# Fitting a minibinder to a response regulatory domain

The target is a response regulatory domain-containing protein from Solirubrobacterales: MVAGMTDAALRVLIVDDDPAYGRLAGLLLEEAHPGVVQTRTATTLAAALAAGPWEPGCVLLDLSLPDGGGLDAVARLRDGGVDAPVLVLSGRTDPGIADEAVARGAAGFLPKGRELDGGLAAAVAAIAPCPVS

The starting design is a 90-residue minibinder: SKELEELAEFLLPILIEVFEEAKEKGLKAQEVLVILYEINQEVEKEIGSKYITPIFIAMLDVAKEAYRKGDFSPEKIKEWFEKYLKEQLQ

Structure prediction before any mutation:
Amino acid sequence: MVAGMTDAALRVLIVDDDPAYGRLAGLLLEEAHPGVVQTRTATTLAAALAAGPWEPGCVLLDLSLPDGGGLDAVARLRDGGVDAPVLVLSGRTDPGIADEAVARGAAGFLPKGRELDGGLAAAVAAIAPCPVS
Amino acid sequence: SKELEELAEFLLPILIEVFEEAKEKGLKAQEVLVILYEINQEVEKEIGSKYITPIFIAMLDVAKEAYRKGDFSPEKIKEWFEKYLKEQLQ
């Protein structure tokens, strides 16, 4: 066993209707925090709710899910028993979207298009319940 | 499908070139993952995501393997690509 390596990894659920983006985001997070972060993807809100028993410690939530409702998805996750902090990840740039996401219960908001240069890992570290930084 | 197989055959030499460039320039894993995503976006724009998505996920898994093993040889890239693509199609 390598010193400092444990099964107490942060579990991040990535909810995005694009499985390619979900896998990419997962690998970027795992690479930033080797052996600390585990990721799983869901392509619908229904699949994300079904992943509740995995007990994610953080959720990345895209707003353009086929069965979502934009920011309503944040409350629907909580009401369905997924209690982890939610980082909303969106390509929307309209003013106030980040404030509205937080008002609707998100722990944070990250615009798509800037996350691939280390921003995704930084945003997860800021809201995760365990220290990954 | 025939379209998926043709696309995979088209993309394999490109994947090999990406890893050759990565070795020559000392690119980090994150940089290669982003390059592969850019290729996915270009193909998806032209033909949609149906055929490119399993290929792209396989290419990401090849990148993970290549960096974990420190082996960027064309023979291994091809071997891993074929393995991971087969896993995606199951």

Binder helices 2 and 3 face a largely helical site on the target. Its nonpolar Pro19, Ala20, Leu24, Leu27 and Leu28 lie among Tyr21, Arg23, Glu30 and Glu31, with Asp18, Glu115 and Leu116 in loops. All structures and binding outcomes here are computational estimates, and none has been measured.

## Around the target's Leu24 and Leu27

What does Ala29→Tyr/Leu60→His do to the starting design? Binder Ala29 rests against target Glu31, and Leu60 covers target Arg23, Leu24 and Leu27. The predicted effect is strongly negative. The mutant cannot be placed reliably; polar histidine may suit the leucines poorly, or tyrosine may be too bulky.

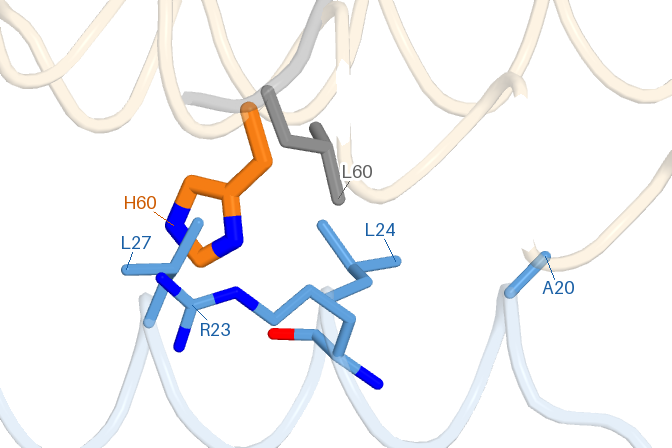
Leu60→His near target Arg23, Leu24 and Leu27, overlaid on the earlier pose, with the old side chain gray, the new one orange and target residues blue. Here and below, any dashes link polar atoms that lie close in one sampled model; only those that persist from model to model count as bonds in the text.

How does Glu44→Asp/Phe56→Trp compare? Binder Glu44 sits near the like-charged target Asp18, while Phe56 touches target Ala20. This mutant badly underperforms in silico. Asp44 makes no lasting contact, and Trp56 reaches Leu24 and hydrogen-bonds to Ala20's backbone. However, binder Ile57 leaves Arg23 and Lys64 leaves Leu27, suggesting that the larger ring displaces its neighbours.

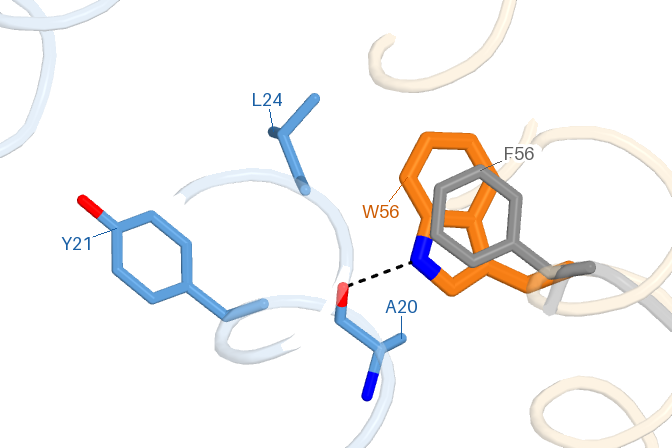
Phe56→Trp beside target Ala20, Tyr21 and Leu24.

What about Gln30→Tyr/Leu60→Ser, where binder Gln30 lies against target Leu28 and Glu31, and Leu60 against Arg23, Leu24 and Leu27? The pair is predicted to be very damaging. Tyr30 shifts to target Asp117, and Ser60 hydrogen-bonds to Arg23 but leaves the leucines. Binder Leu33 also loses Leu28, so reduced nonpolar packing is a plausible cause.

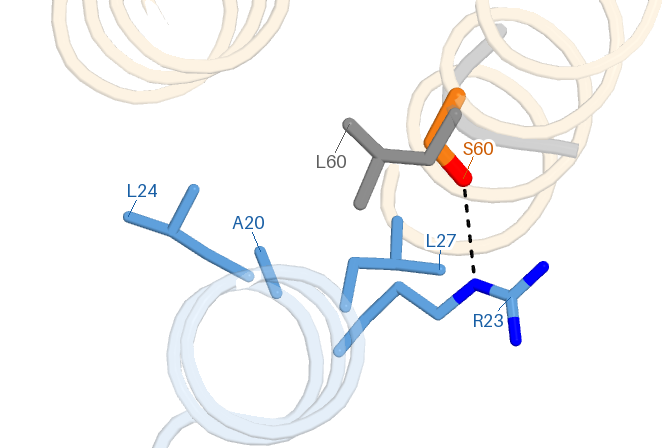
Leu60→Ser facing target Arg23, Leu24 and Leu27.

Phe56→Trp/Leu60→Val changes the binder's contact with Ala20 and its cover over Arg23, Leu24 and Leu27. How does it fare? It is predicted to be highly deleterious, and no dependable binding arrangement emerges. Valine may be too short, although Trp56 has now appeared in two poor mutants.

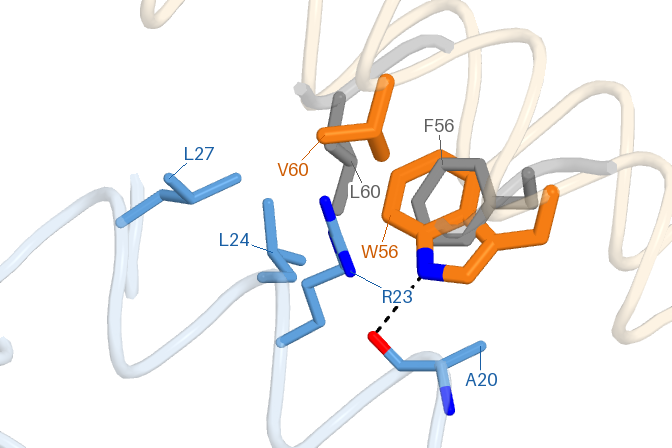
Leu60→Val and Phe56→Trp with target Ala20, Arg23, Leu24 and Leu27.

## From the target's Pro19 to its Glu31

What follows from Gln30→Met/Thr53→Ile? Binder Gln30 meets target Leu28 and Glu31, while Thr53 touches Pro19 at the site's other end. The predicted effect is sharply negative. The mutant's position on the target is uncertain, so contacts cannot explain why these greasier side chains fare poorly.

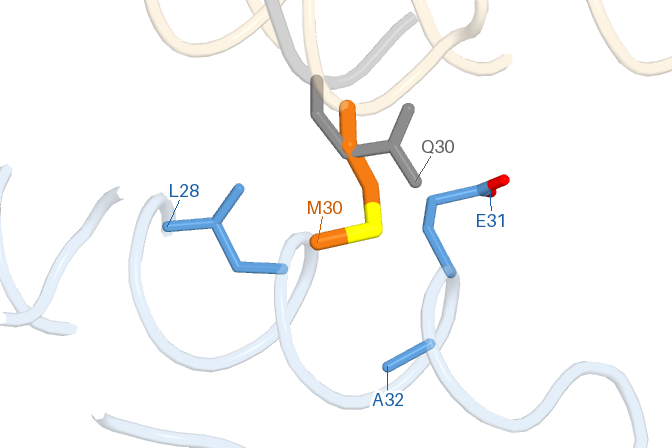
Gln30→Met near target Leu28, Glu31 and Ala32.

How does Phe19→Leu/Leu33→Tyr perform? Binder Phe19, in helix 1, has no regular target contact, while Leu33 lies on Leu27 and Leu28. The mutant outperforms the starting design in silico and becomes the running best. Leu19 stays off the interface and Tyr33 keeps only Leu27. Binder Tyr37 gains Ala20 but loses Leu116, Leu60 loses Leu24, and Lys50 forms a salt bridge with target Asp18. The helices may seat better, but neither replacement can be credited alone.

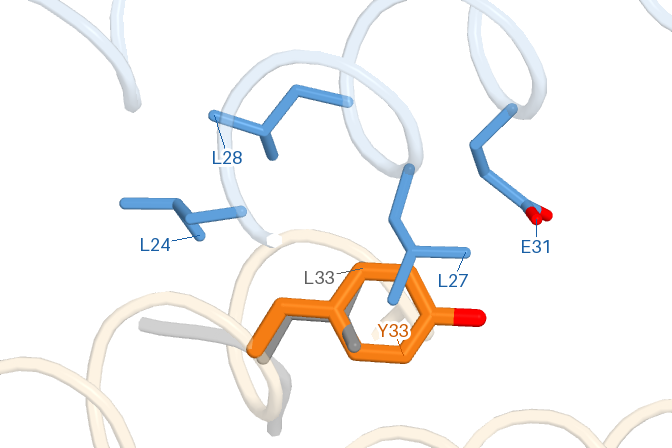
Leu33→Tyr among target Leu24, Leu27, Leu28 and Glu31.

With those replacements carried forward, what does Ala29→Arg/Lys64→Glu do? Binder Ala29 touches target Glu31; Lys64 lies on Leu27 and pairs with target Glu30, close to the like-charged Arg23. The change is predicted to be very harmful. Arg29 gains a salt bridge to Glu31 and Glu64 keeps Leu27, but the bridges to Glu30 and Asp18 disappear. Acid near Glu30 may be unwelcome, or position 29 may need to stay small.

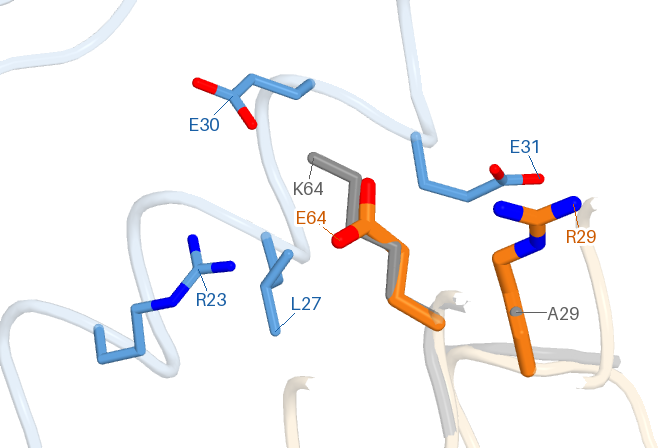
Lys64→Glu and Ala29→Arg with target Arg23, Leu27, Glu30 and Glu31.

## The target's loops and neighbouring helix

Where does Val34→Tyr/Gln41→Arg lead, given that binder Val34 contacts target Leu116 and Gln41 only grazes Asp18? It underperforms the running best in silico. Tyr34 keeps Leu116 and adds Leu24, while Arg41 finds no lasting partner. The contacts offer no clear explanation, though the ring may be too large.

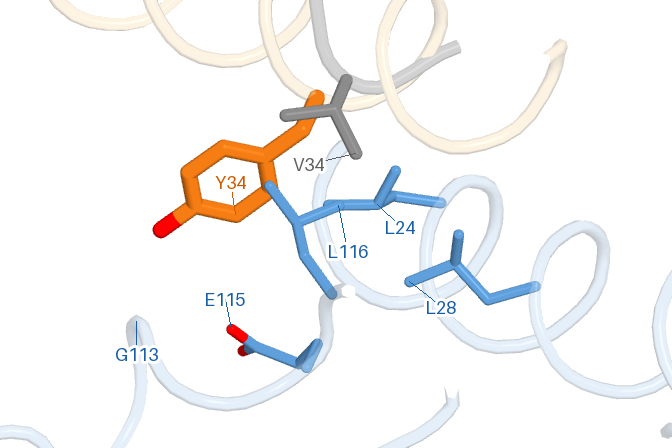
Val34→Tyr near target Leu24, Leu28, Glu115 and Leu116.

And Pro54→Ser/Leu60→Met? Binder Pro54 makes no sustained target contact, and Leu60 now touches just Arg23 and Leu27. The pair is predicted to be beneficial, and this mutant becomes the running best. Met60 recovers Leu24, while Ser54 stays off the target. Binder Tyr33 now packs against and hydrogen-bonds to target Glu31, and Tyr37 hydrogen-bonds to Asp18. Binder Glu44 and Lys50 both leave Asp18, and Phe56 leaves Ala20. Methionine's flexible, nonpolar reach probably suits this spot, though removing proline could also relax helix 3.

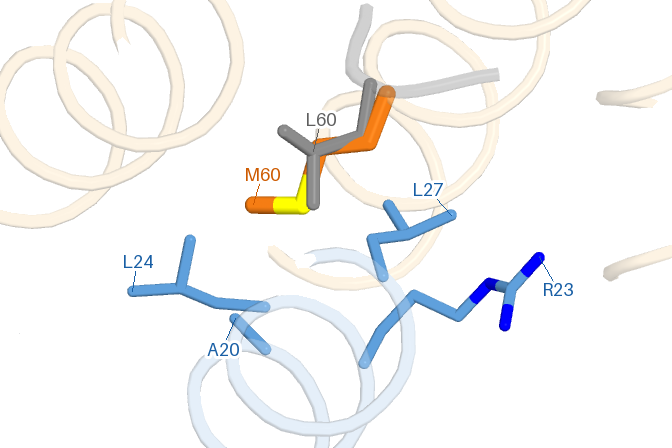
Leu60→Met against target Arg23, Leu24 and Leu27.

## Along the target's Arg23 and Pro19

Building on that design, what comes of Asp61→Glu/Lys64→Val? Binder Asp61 forms a salt bridge with target Arg23, and Lys64 engages Leu27 and Glu30. The predicted effect is heavily negative. Glu61 keeps the bridge and packs against Arg23, but Val64 has no stable contact, Tyr33 loses target Glu31 and Thr53 loses Ala20. The longer acid or valine, a poor helix former, may shift the fit.

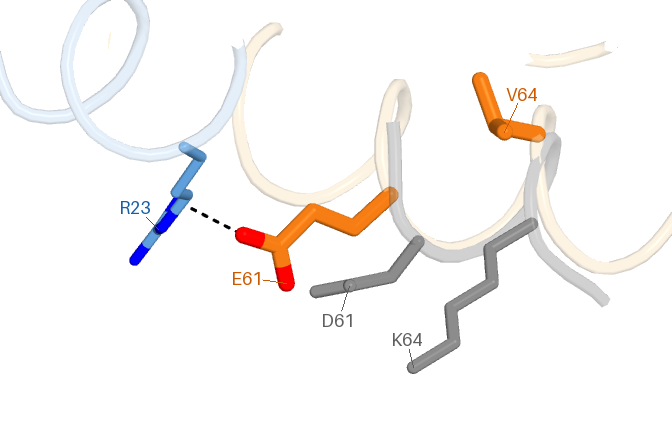
Lys64→Val and Asp61→Glu with target Arg23, the old binder overlaid on the new pose.

How does Glu31→Met/Thr53→Ile turn out? The binder's own Glu31 touches target Leu116, and Thr53 sits on Pro19 and Ala20. The mutant is predicted to be severely damaging. Met31 keeps Leu116, but Ile53 loses Ala20 and Tyr33 parts from target Glu31. Both Ile53 mutants fare poorly, hinting that space here is tight.

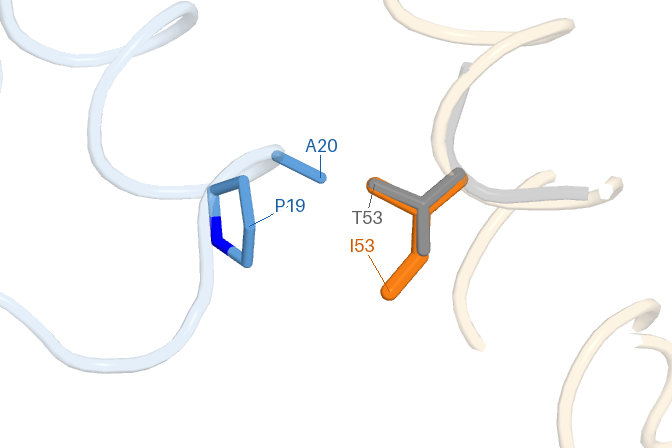
Thr53→Ile beside target Pro19 and Ala20.

What happens with Gln30→Arg/Ile57→Arg? Binder Gln30 borders target Leu28 and Glu31, while Ile57 spans Pro19, Ala20 and Arg23. This mutant underperforms by a wide margin in silico, with no trustworthy model of its complex. Arg57 would put positive charge beside Arg23, a possible source of repulsion.

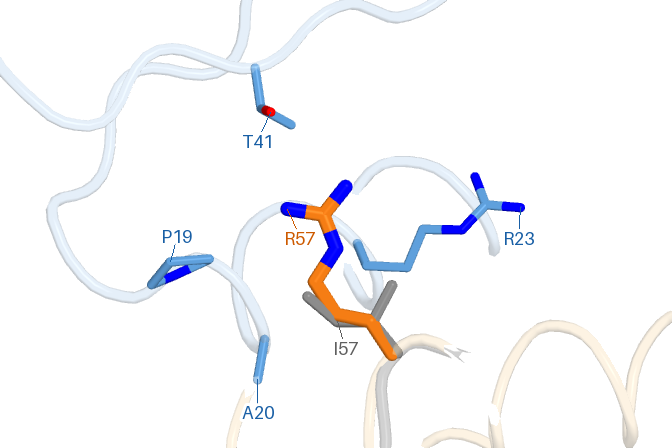
Ile57→Arg near target Pro19, Ala20 and Arg23.

Consider Tyr37→Met/Ile57→Tyr. Binder Tyr37 hydrogen-bonds to target Asp18 and contacts Ala20, Tyr21 and Leu24; Ile57 covers Pro19, Ala20 and Arg23. What is the result? The pair is predicted to be strongly deleterious. Met37 keeps the packing without the hydrogen bond, and Tyr57 bonds to Pro19's backbone but loses Ala20, as does Thr53. Binder Gln30 moves to target Leu116 and Asp117, and Lys28 pairs with Asp117, suggesting a less suitable seating.

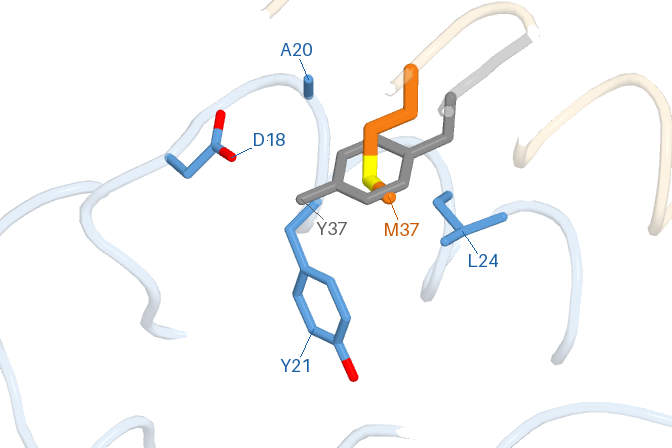
Tyr37→Met among target Asp18, Ala20, Tyr21 and Leu24.

## Beside the target's Leu28

How does Gln30→Glu/Val34→Ile compare, with binder Gln30 on target Leu28 and Glu31, and Val34 on Leu116? It is predicted to be neutral, so the running best stays. Binder Glu30 keeps both contacts despite the like charge of target Glu31, and Ile34 trades Leu116 for Leu28. Similar shapes may preserve the fit.

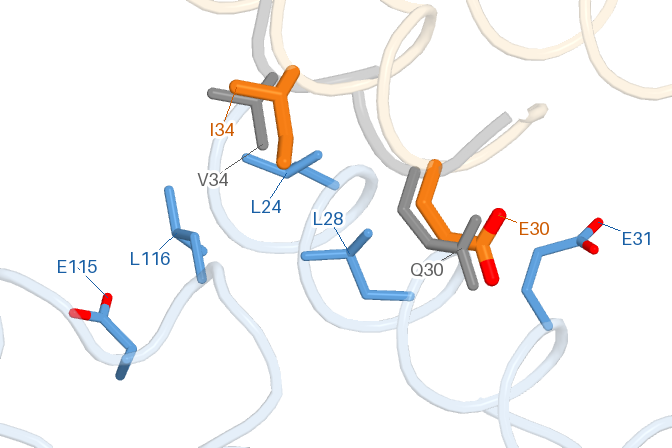
Gln30→Glu and Val34→Ile near target Leu28, Glu31 and Leu116.

What of Gln30→Lys/Thr53→Ser, which alters the binder's contacts with target Leu28 and Glu31, and with Pro19 and Ala20? The pair is predicted to be tolerated, with no gain over the running best. Lys30 reaches Leu116 and makes a backbone hydrogen bond with target Glu31, while Ser53 only brushes its partners. Tyr33 loses Glu31 here too, so that loss alone probably does not explain the earlier declines.

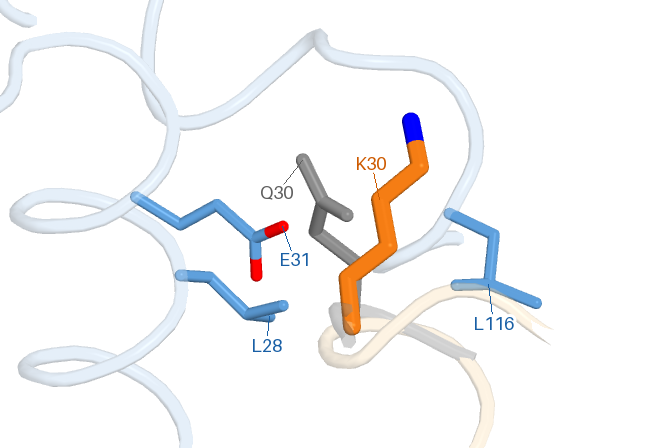
Gln30→Lys with target Leu28, Glu31 and Leu116.

What does Gln30→Asn/Lys64→Ala do? Binder Gln30 touches target Leu28 and Glu31, and Lys64 contacts Leu27 and Glu30 near Arg23. The change is predicted to be harmless but no improvement. Asn30 keeps both partners, while Ala64 just skims Leu27. The Glu30 salt bridge seems dispensable, perhaps because removing lysine also eases repulsion from Arg23.

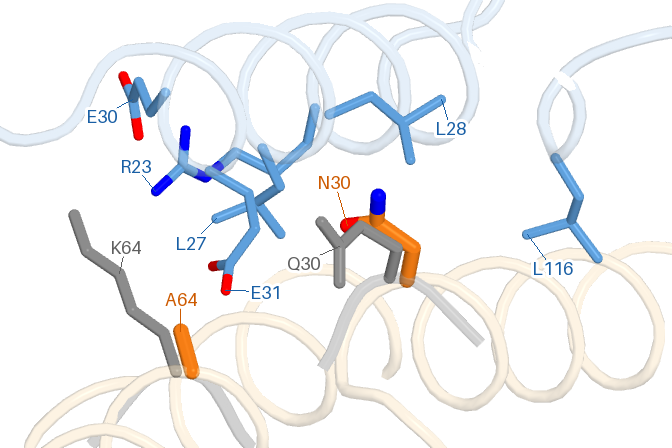
Gln30→Asn and Lys64→Ala with target Arg23, Leu27, Leu28, Glu30 and Glu31.

## What this target wants

The best design carries Phe19→Leu/Leu33→Tyr/Pro54→Ser/Leu60→Met. It has a confidently modelled interface and far outperforms the start in silico: SKELEELAEFLLPILIEVLEEAKEKGLKAQEVYVILYEINQEVEKEIGSKYITSIFIAMMDVAKEAYRKGDFSPEKIKEWFEKYLKEQLQ

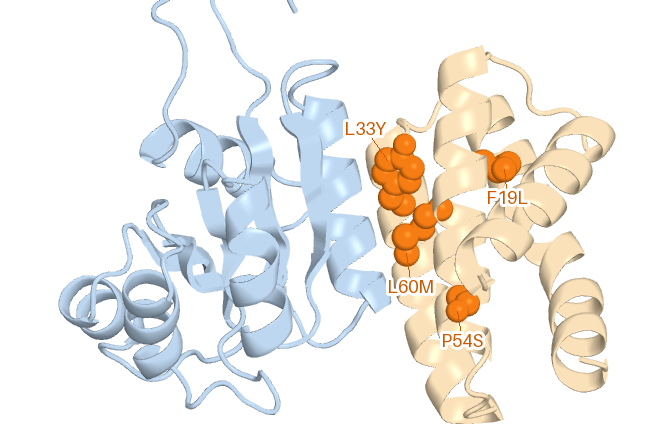
The final complex, with the target pale blue, the binder pale orange and the changed side chains as orange spheres.

The predictions favor a nonpolar centre on the binder, with Met60 over target Arg23, Leu24 and Leu27, and Ile57 over Pro19 and Ala20. On helix 2, they favor Tyr33 and Tyr37, whose rings pack while their hydroxyls reach target Glu31 and Asp18. Binder Asp61 supplies a negative partner for Arg23.

The edges appear more forgiving. Binder position 30 accepts glutamine, glutamate, lysine or asparagine, 34 valine or isoleucine, 53 threonine or serine, and 64 lysine or alanine.

The predictions discourage short or polar side chains at 60, large ones at 29, 34 and 57, isoleucine at 53, tryptophan at 56, and glutamate or valine at 64. Because every replacement is tested in a pair, each preference remains an inference.